Nanobody mutations against a transposase IS30-like HTH domain-containing protein

The target is a transposase IS30-like HTH domain-containing protein from Eubacteriales: MERRKYKRLSYEDRLRAEKMYKTGMSIAQVAEQLGVTRSTIYRDYKRGVDNRTHTYSAELAQQNLFR

The starting nanobody, numbered sequentially like the target, is: QVQLQESGGGLVMTGGSLRLSCAVSGRTFGIQHMAWFRQAPGKEREFVSGMNVIVDFTYSADSVKDRFTISRDKTKNTVYLQMNSLKPEDTAVYYCAAARGGENFNGTYSSNYVYWGQGTQVTVSS

Modelled complex:
Amino acid sequence: MERRKYKRLSYEDRLRAEKMYKTGMSIAQVAEQLGVTRSTIYRDYKRGVDNRTHTYSAELAQQNLFR
Amino acid sequence: QVQLQESGGGLVMTGGSLRLSCAVSGRTFGIQHMAWFRQAPGKEREFVSGMNVIVDFTYSADSVKDRFTISRDKTKNTVYLQMNSLKPEDTAVYYCAAARGGENFNGTYSSNYVYWGQGTQVTVSS
């Protein structure tokens, strides 16, 4: 019924999410692949939007965890 | 596959406002970016305002960021450009564009957009 809703994204998870993002996968598909909620992916995508390209960057999302 | 239809252009006086609409239809699954570009006579097409529709993040060219606002209505599959404080230099054909993203995608480069509308004329008179 529920995924592991308390799983936190690792940097490795973010790198996988970035690859999946670049291939056009939906947030729902990415959440399923990583075993997290869609809300977790949505928040991480917003955290990692690059101001120059306007696309998701796993590195930026990781850096911005402490803001 | 994806069809884009702009509307809302017209003639307006300096200082006035217009709201452009872009109706989106067809196989819209996987669209990650929507944007407005414009082209004035004798000039190259230039970026105006865009949105990462996955996270509803908006971005605009510096020349318009305080006057133009991009938005969208998901229930109507429509993207808007609210243009305020219009100037003669804003006169152009305005185009709606869409893209599915990809490797090395940049939301401000017109070459990174695959689907284009026919354009709507905006004319700002003195």

All structures and binding effects here are computed, not measured, and may be mistaken.

1. Binder G102, in CDR3, only grazes target K22. Does G102→L favour binding or disfavour it? It strongly disfavours predicted binding. Leucine merely brushes target Y21 and K22. Contacts appear elsewhere with target M25, Y45 and N51, but binder Q32 and H33 lose their packing, and binder N52 loses its hydrogen bond to target Y21. The added bulk probably shifts the whole fit.

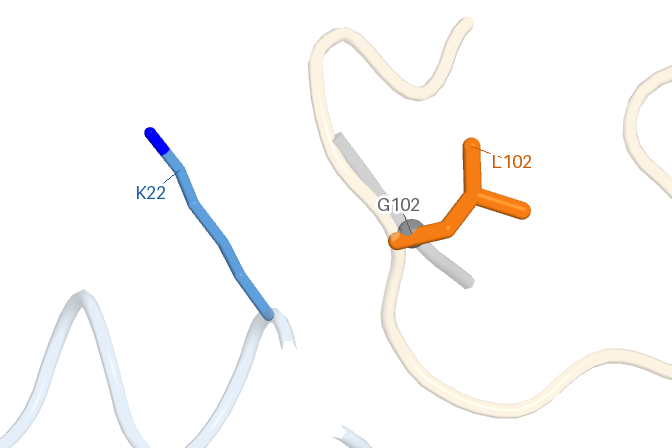
G102→L is shown beside target K22, with the old side chain gray, the new one orange and the target blue. Throughout, dashed lines are the polar contacts of just the one model drawn; the description keeps to bonds found in a majority of the models.

2. Binder T108, in CDR3, lightly touches target H54. Is T108→L likely to strengthen binding? No, it probably weakens it greatly. The variant cannot be placed reliably on the target, so its contacts offer no explanation.

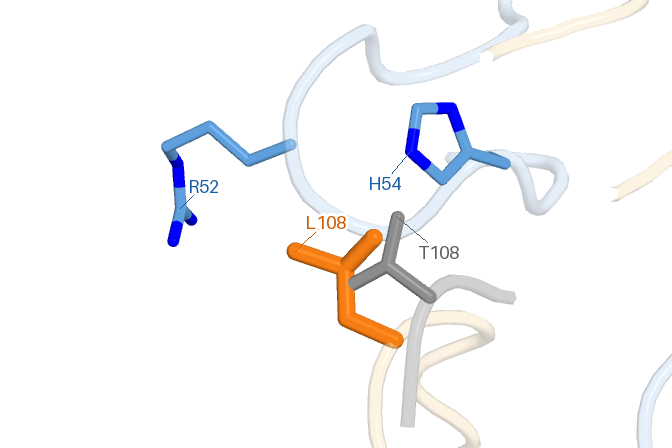
T108→L is shown with target R52 and H54.

3. Binder H33, in CDR1, rests against target H54, which binder T108 grazes. Claim: the variant with H33→Y and T108→S binds better than the parent sequence, the best design so far. Agree or disagree? Disagree; it is predicted to bind far worse. Serine gains a hydrogen bond to target H54, but tyrosine only skims target H54 and T55, and binder Q32 stops packing against target Y21. The larger ring may fit poorly, though neither mutation is tested alone.

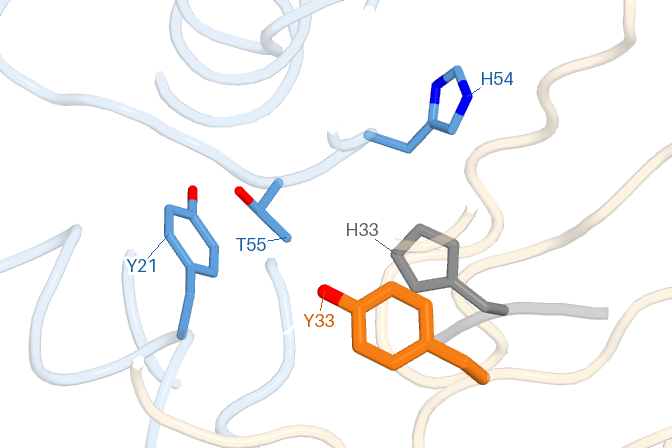
H33→Y is shown with target Y21, H54 and T55.

4. Binder H33 lies against target H54, and binder F105, in CDR3, against target T55. Is binding preserved, improved or reduced following H33→Q and F105→E? Sharply reduced, in the prediction. No dependable bound structure emerges. Replacing two rings with flexible polar side chains may remove useful packing.

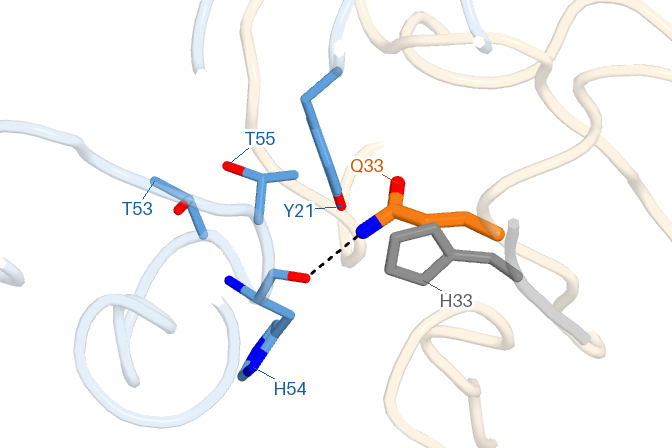
H33→Q is shown with target Y21, T53, H54 and T55.

5. Binder V55, in CDR2, nestles among target Y42, Y45 and K46, its backbone hydrogen-bonded to that Y42. Binder E103, in CDR3, brushes target K22. If we swap in V55→I and E103→A, does the binder hold on any differently? Yes, its modelled hold is much weaker. Its placement becomes uncertain. Isoleucine might crowd a snug site, or alanine might forfeit an attraction to the lysine.

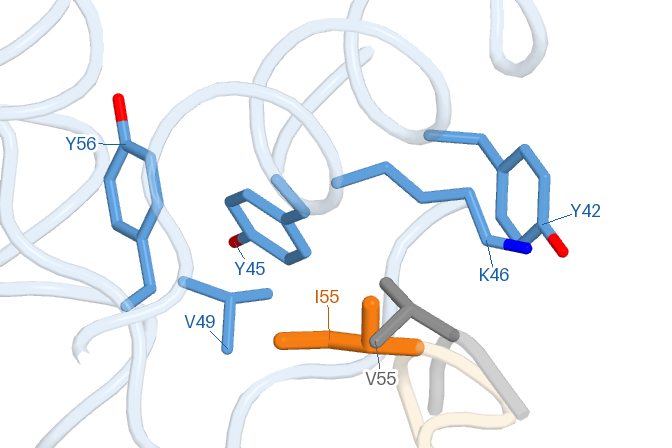
V55→I is shown with target Y42, Y45, K46, V49 and Y56.

6. Binder V55 sits against target Y42, Y45 and K46, while binder G107, in CDR3, shares a backbone hydrogen bond with target T53. Do V55→S and G107→L favour binding or disfavour it? They heavily disfavour computed binding. With no trustworthy structure, the reasons are tentative: serine offers less nonpolar surface, and leucine may obstruct the close approach of the backbones.

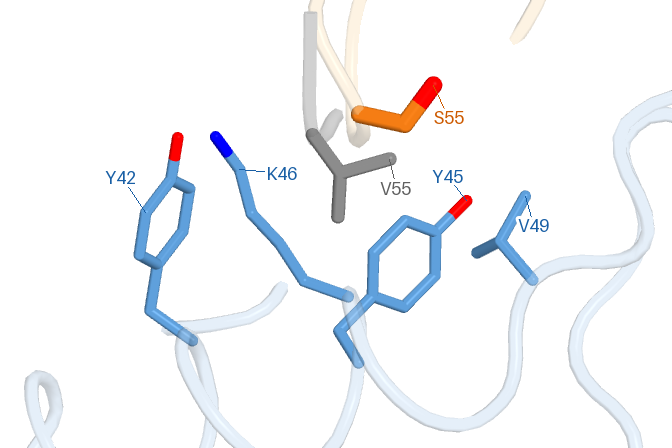
V55→S is shown with target Y42, Y45, K46 and V49.

7. Binder D56, in CDR2, just reaches target Y42, and binder N106, in CDR3, skims target R52 and T53. Are D56→N and N106→D likely to strengthen binding? No, they probably weaken it severely. The variant has no clear binding position. Both mutations roughly preserve shape, so the relocated negative charge may be responsible.

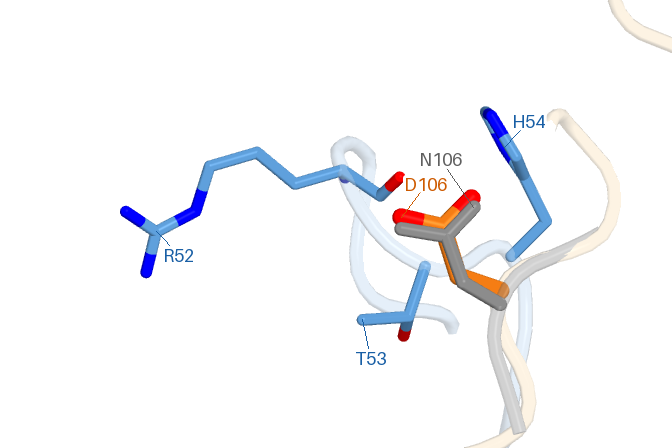
N106→D is overlaid on the parent's pose, with target R52, T53 and H54.

8. In CDR3, binder G101 has no consistent target contact, and binder N106 grazes target R52 and T53. Claim: the variant with G101→A and N106→S binds better than the parent sequence. Agree or disagree? Agree, it is predicted to bind better, and it becomes the parent sequence. Alanine packs against target K22 and T23, while serine keeps the same faint contacts. Binder H33 gains a hydrogen bond to the backbone of target H54, and binder I54 settles against target Y21. The new methyl group plausibly fills a gap, although either mutation could contribute.

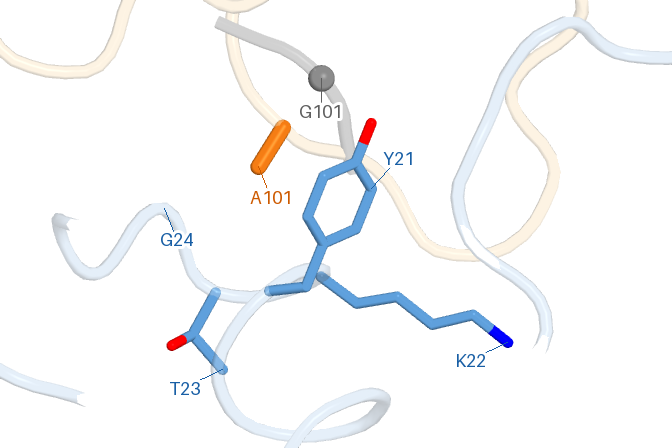
G101→A is shown with target Y21, K22, T23 and G24.

9. Binder Q32, in CDR1, packs against target Y21 and hydrogen-bonds to its backbone. Binder Y59, in CDR2, leans on target H54. Is binding preserved, improved or reduced following Q32→L and Y59→Q? It is predicted to be greatly reduced. The complex is too uncertain to show new contacts. Leucine cannot form a side-chain hydrogen bond and glutamine lacks an aromatic face, so either loss could matter.

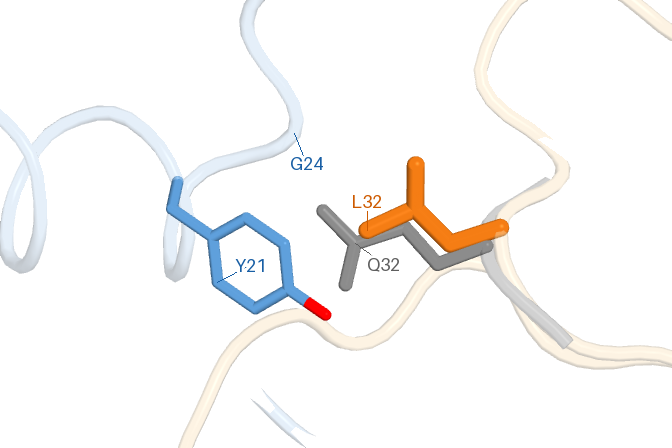
Q32→L is overlaid on the parent's pose, with target Y21 and G24.

10. Binder Y59 rests on target H54, and binder S106 lightly touches target R52 and T53. If we swap in Y59→L and S106→Y, does the binder hold on any differently? Yes, it is expected to lose much of its hold. No convincing bound arrangement appears. Binder position 59 may need its ring, or position 106 may lack room for one.

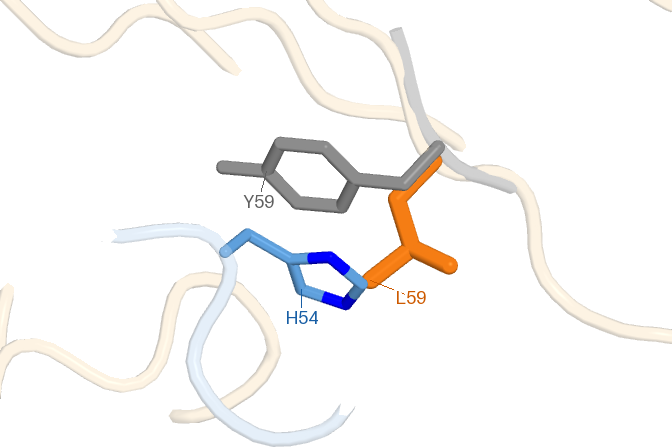
Y59→L is overlaid on the parent's pose, with target H54.

11. Binder F57, in CDR2, packs against target V49. Does F57→S favour binding or disfavour it? It favours predicted binding and joins the parent sequence. Serine hardly reaches target V49, and binder V55 no longer packs against target Y42. These thinner contacts do not explain the gain, but they suggest that a large hydrophobic residue can touch the target without helping.

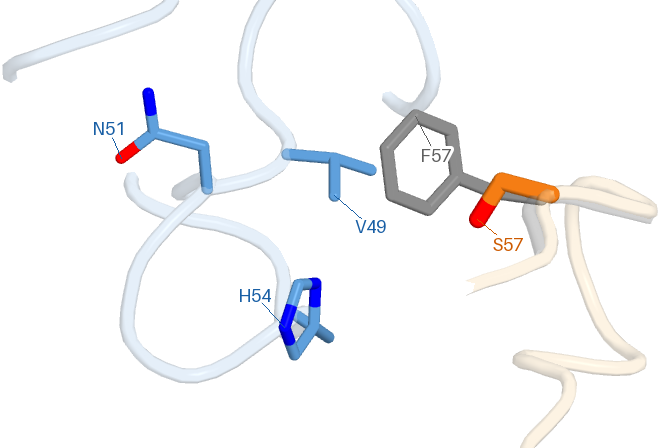
F57→S is shown with target V49, N51 and H54.

12. Binder Y59 still lies against target H54. Is Y59→H likely to strengthen binding? No, it probably weakens it. Histidine keeps that packing, and binder G102 gains a backbone hydrogen bond with target K22. However, binder H33 loses its bond to the backbone of target H54, and binder I54 its packing against target Y21. Tyrosine's larger ring may support the surrounding interface better, consistent with the glutamine and leucine variants.

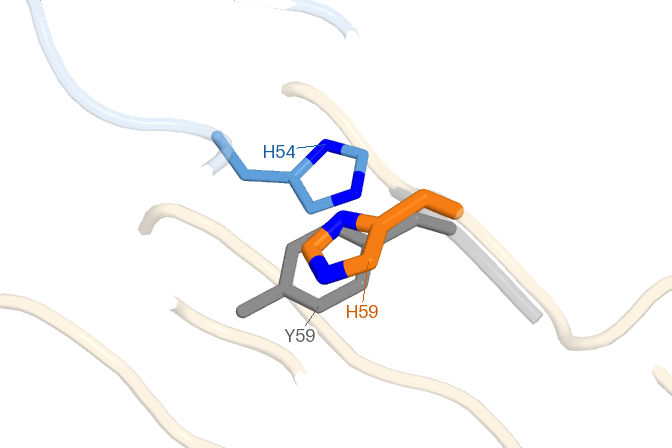
Y59→H is shown with target H54.

13. Binder A101 fits against target K22 and T23. Claim: the A101→V variant binds better than the parent sequence. Agree or disagree? Disagree; its computed binding is far worse. Valine packs against target Y21 and K22, giving up T23. The site seems to accommodate a methyl group better than a branched side chain.

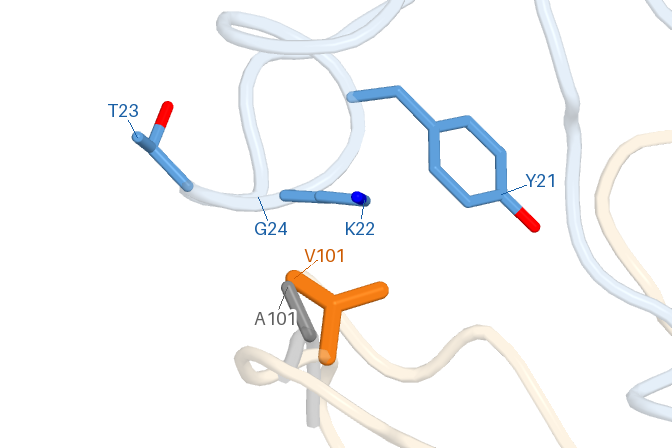
A101→V is shown with target Y21, K22, T23 and G24.

14. Binder F105 rests on target T55, and binder S106 brushes target R52 and T53. Is binding preserved, improved or reduced following F105→L and S106→T? Improved, as modelled, and both mutations enter the parent sequence. Leucine retains the packing against target T55, threonine now packs against target T53, and binder G102 gains a backbone hydrogen bond with target K22. A smaller hydrophobic residue and an added methyl group may together seat CDR3 more closely.

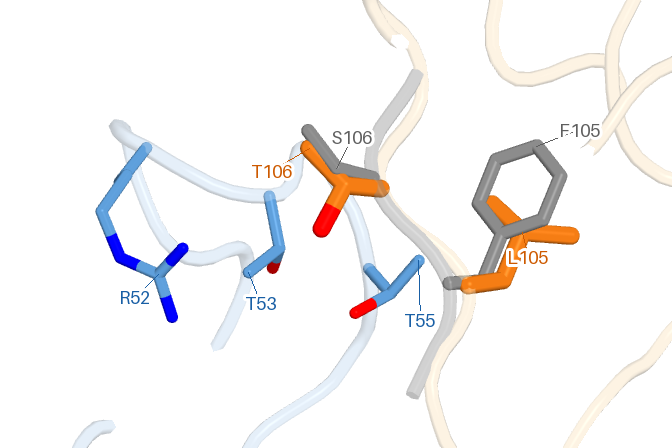
F105→L and S106→T are shown with target R52, T53 and T55.

15. Binder N52, in CDR2, hydrogen-bonds to target Y21 and the backbone of target H54. Binder G107 pairs backbones with target T53. If we swap in N52→R and G107→K, does the binder hold on any differently? Yes, its predicted grip is far weaker. Where it would sit is unresolved. Long, positively charged side chains probably disrupt the close hydrogen bonding that the compact residues allow.

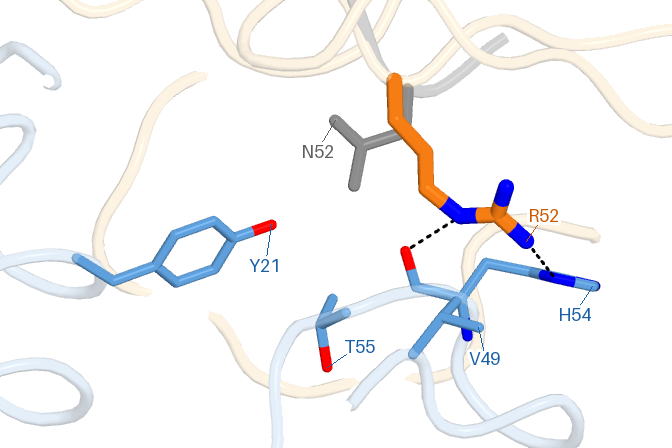
Binder N52→R is shown with target Y21, V49, H54 and T55.

16. Binder G102 shares a backbone hydrogen bond with target K22, and binder E103 forms a salt bridge with the same lysine. Do G102→W and E103→D favour binding or disfavour it? They strongly disfavour modelled binding. The shorter aspartate scarcely reaches target K22. Tryptophan bonds to the backbone of target T53 and packs against target T55, while binder L105, T106 and G107 lose their contacts with those residues. It appears to displace its own loop, though the lost salt bridge may also count.

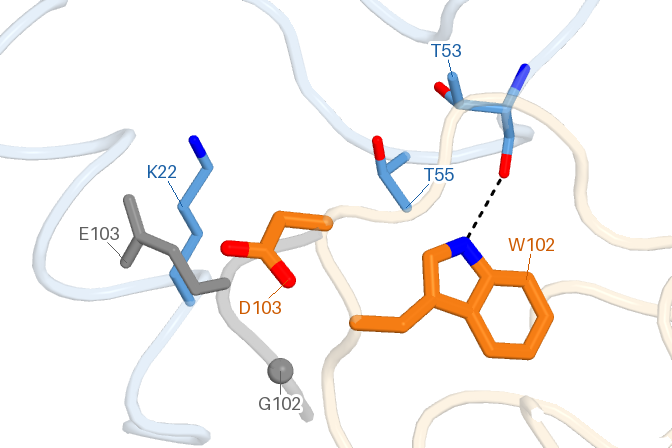
G102→W and E103→D are shown with target K22, T53 and T55.

The best design overall is variant 14, which carries F57→S, G101→A, F105→L and N106→T relative to the start. Its interface is confidently modelled, and it is predicted to bind far better than the starting nanobody.

Its sequence is: QVQLQESGGGLVMTGGSLRLSCAVSGRTFGIQHMAWFRQAPGKEREFVSGMNVIVDSTYSADSVKDRFTISRDKTKNTVYLQMNSLKPEDTAVYYCAAARAGENLTGTYSSNYVYWGQGTQVTVSS

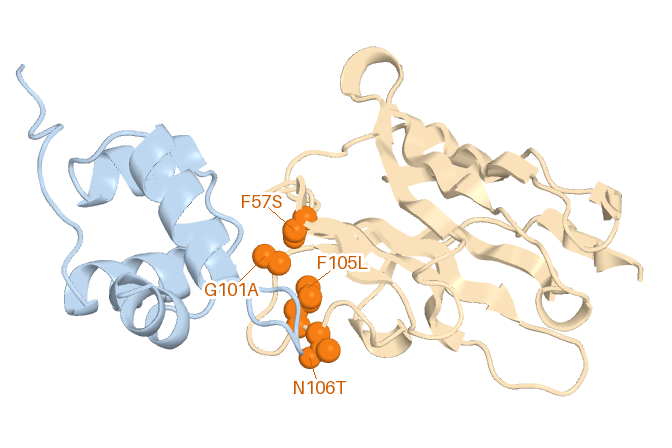
The final complex shows the target in pale blue and the binder in pale orange, with side chains that differ from the start as orange spheres.

Against this target, the predictions favour a binder that engages all three CDRs. In CDR1, they favour a hydrogen-bonding Q32 at target Y21 and the compact ring of H33 against target H54. In CDR2, the short, polar N52 bridges target Y21 and H54, while the aliphatic I54 and V55 together cover target Y21, I27, Y45 and K46. Binder D56 and the backbone of binder V55 hydrogen-bond to target Y42, and the aromatic binder Y59 rests on target H54. At binder position 57, serine is preferred to phenylalanine.

In CDR3, the predictions favour modest side chains and close backbone contact. Binder A101, G102 and E103 meet target K22 through packing, a backbone hydrogen bond and a salt bridge, respectively. Binder L105 supplies nonpolar contact with target T55, while binder T106 and G107 hold target T53. Single mutations argue against valine at binder position 101, leucine at 102 or 108, and histidine at 59. Paired mutations suggest, less certainly, avoiding bulk at binder positions 52, 106 and 107, negative charge at 105 or 106, and replacement of binder Q32, H33, V55, D56 or E103.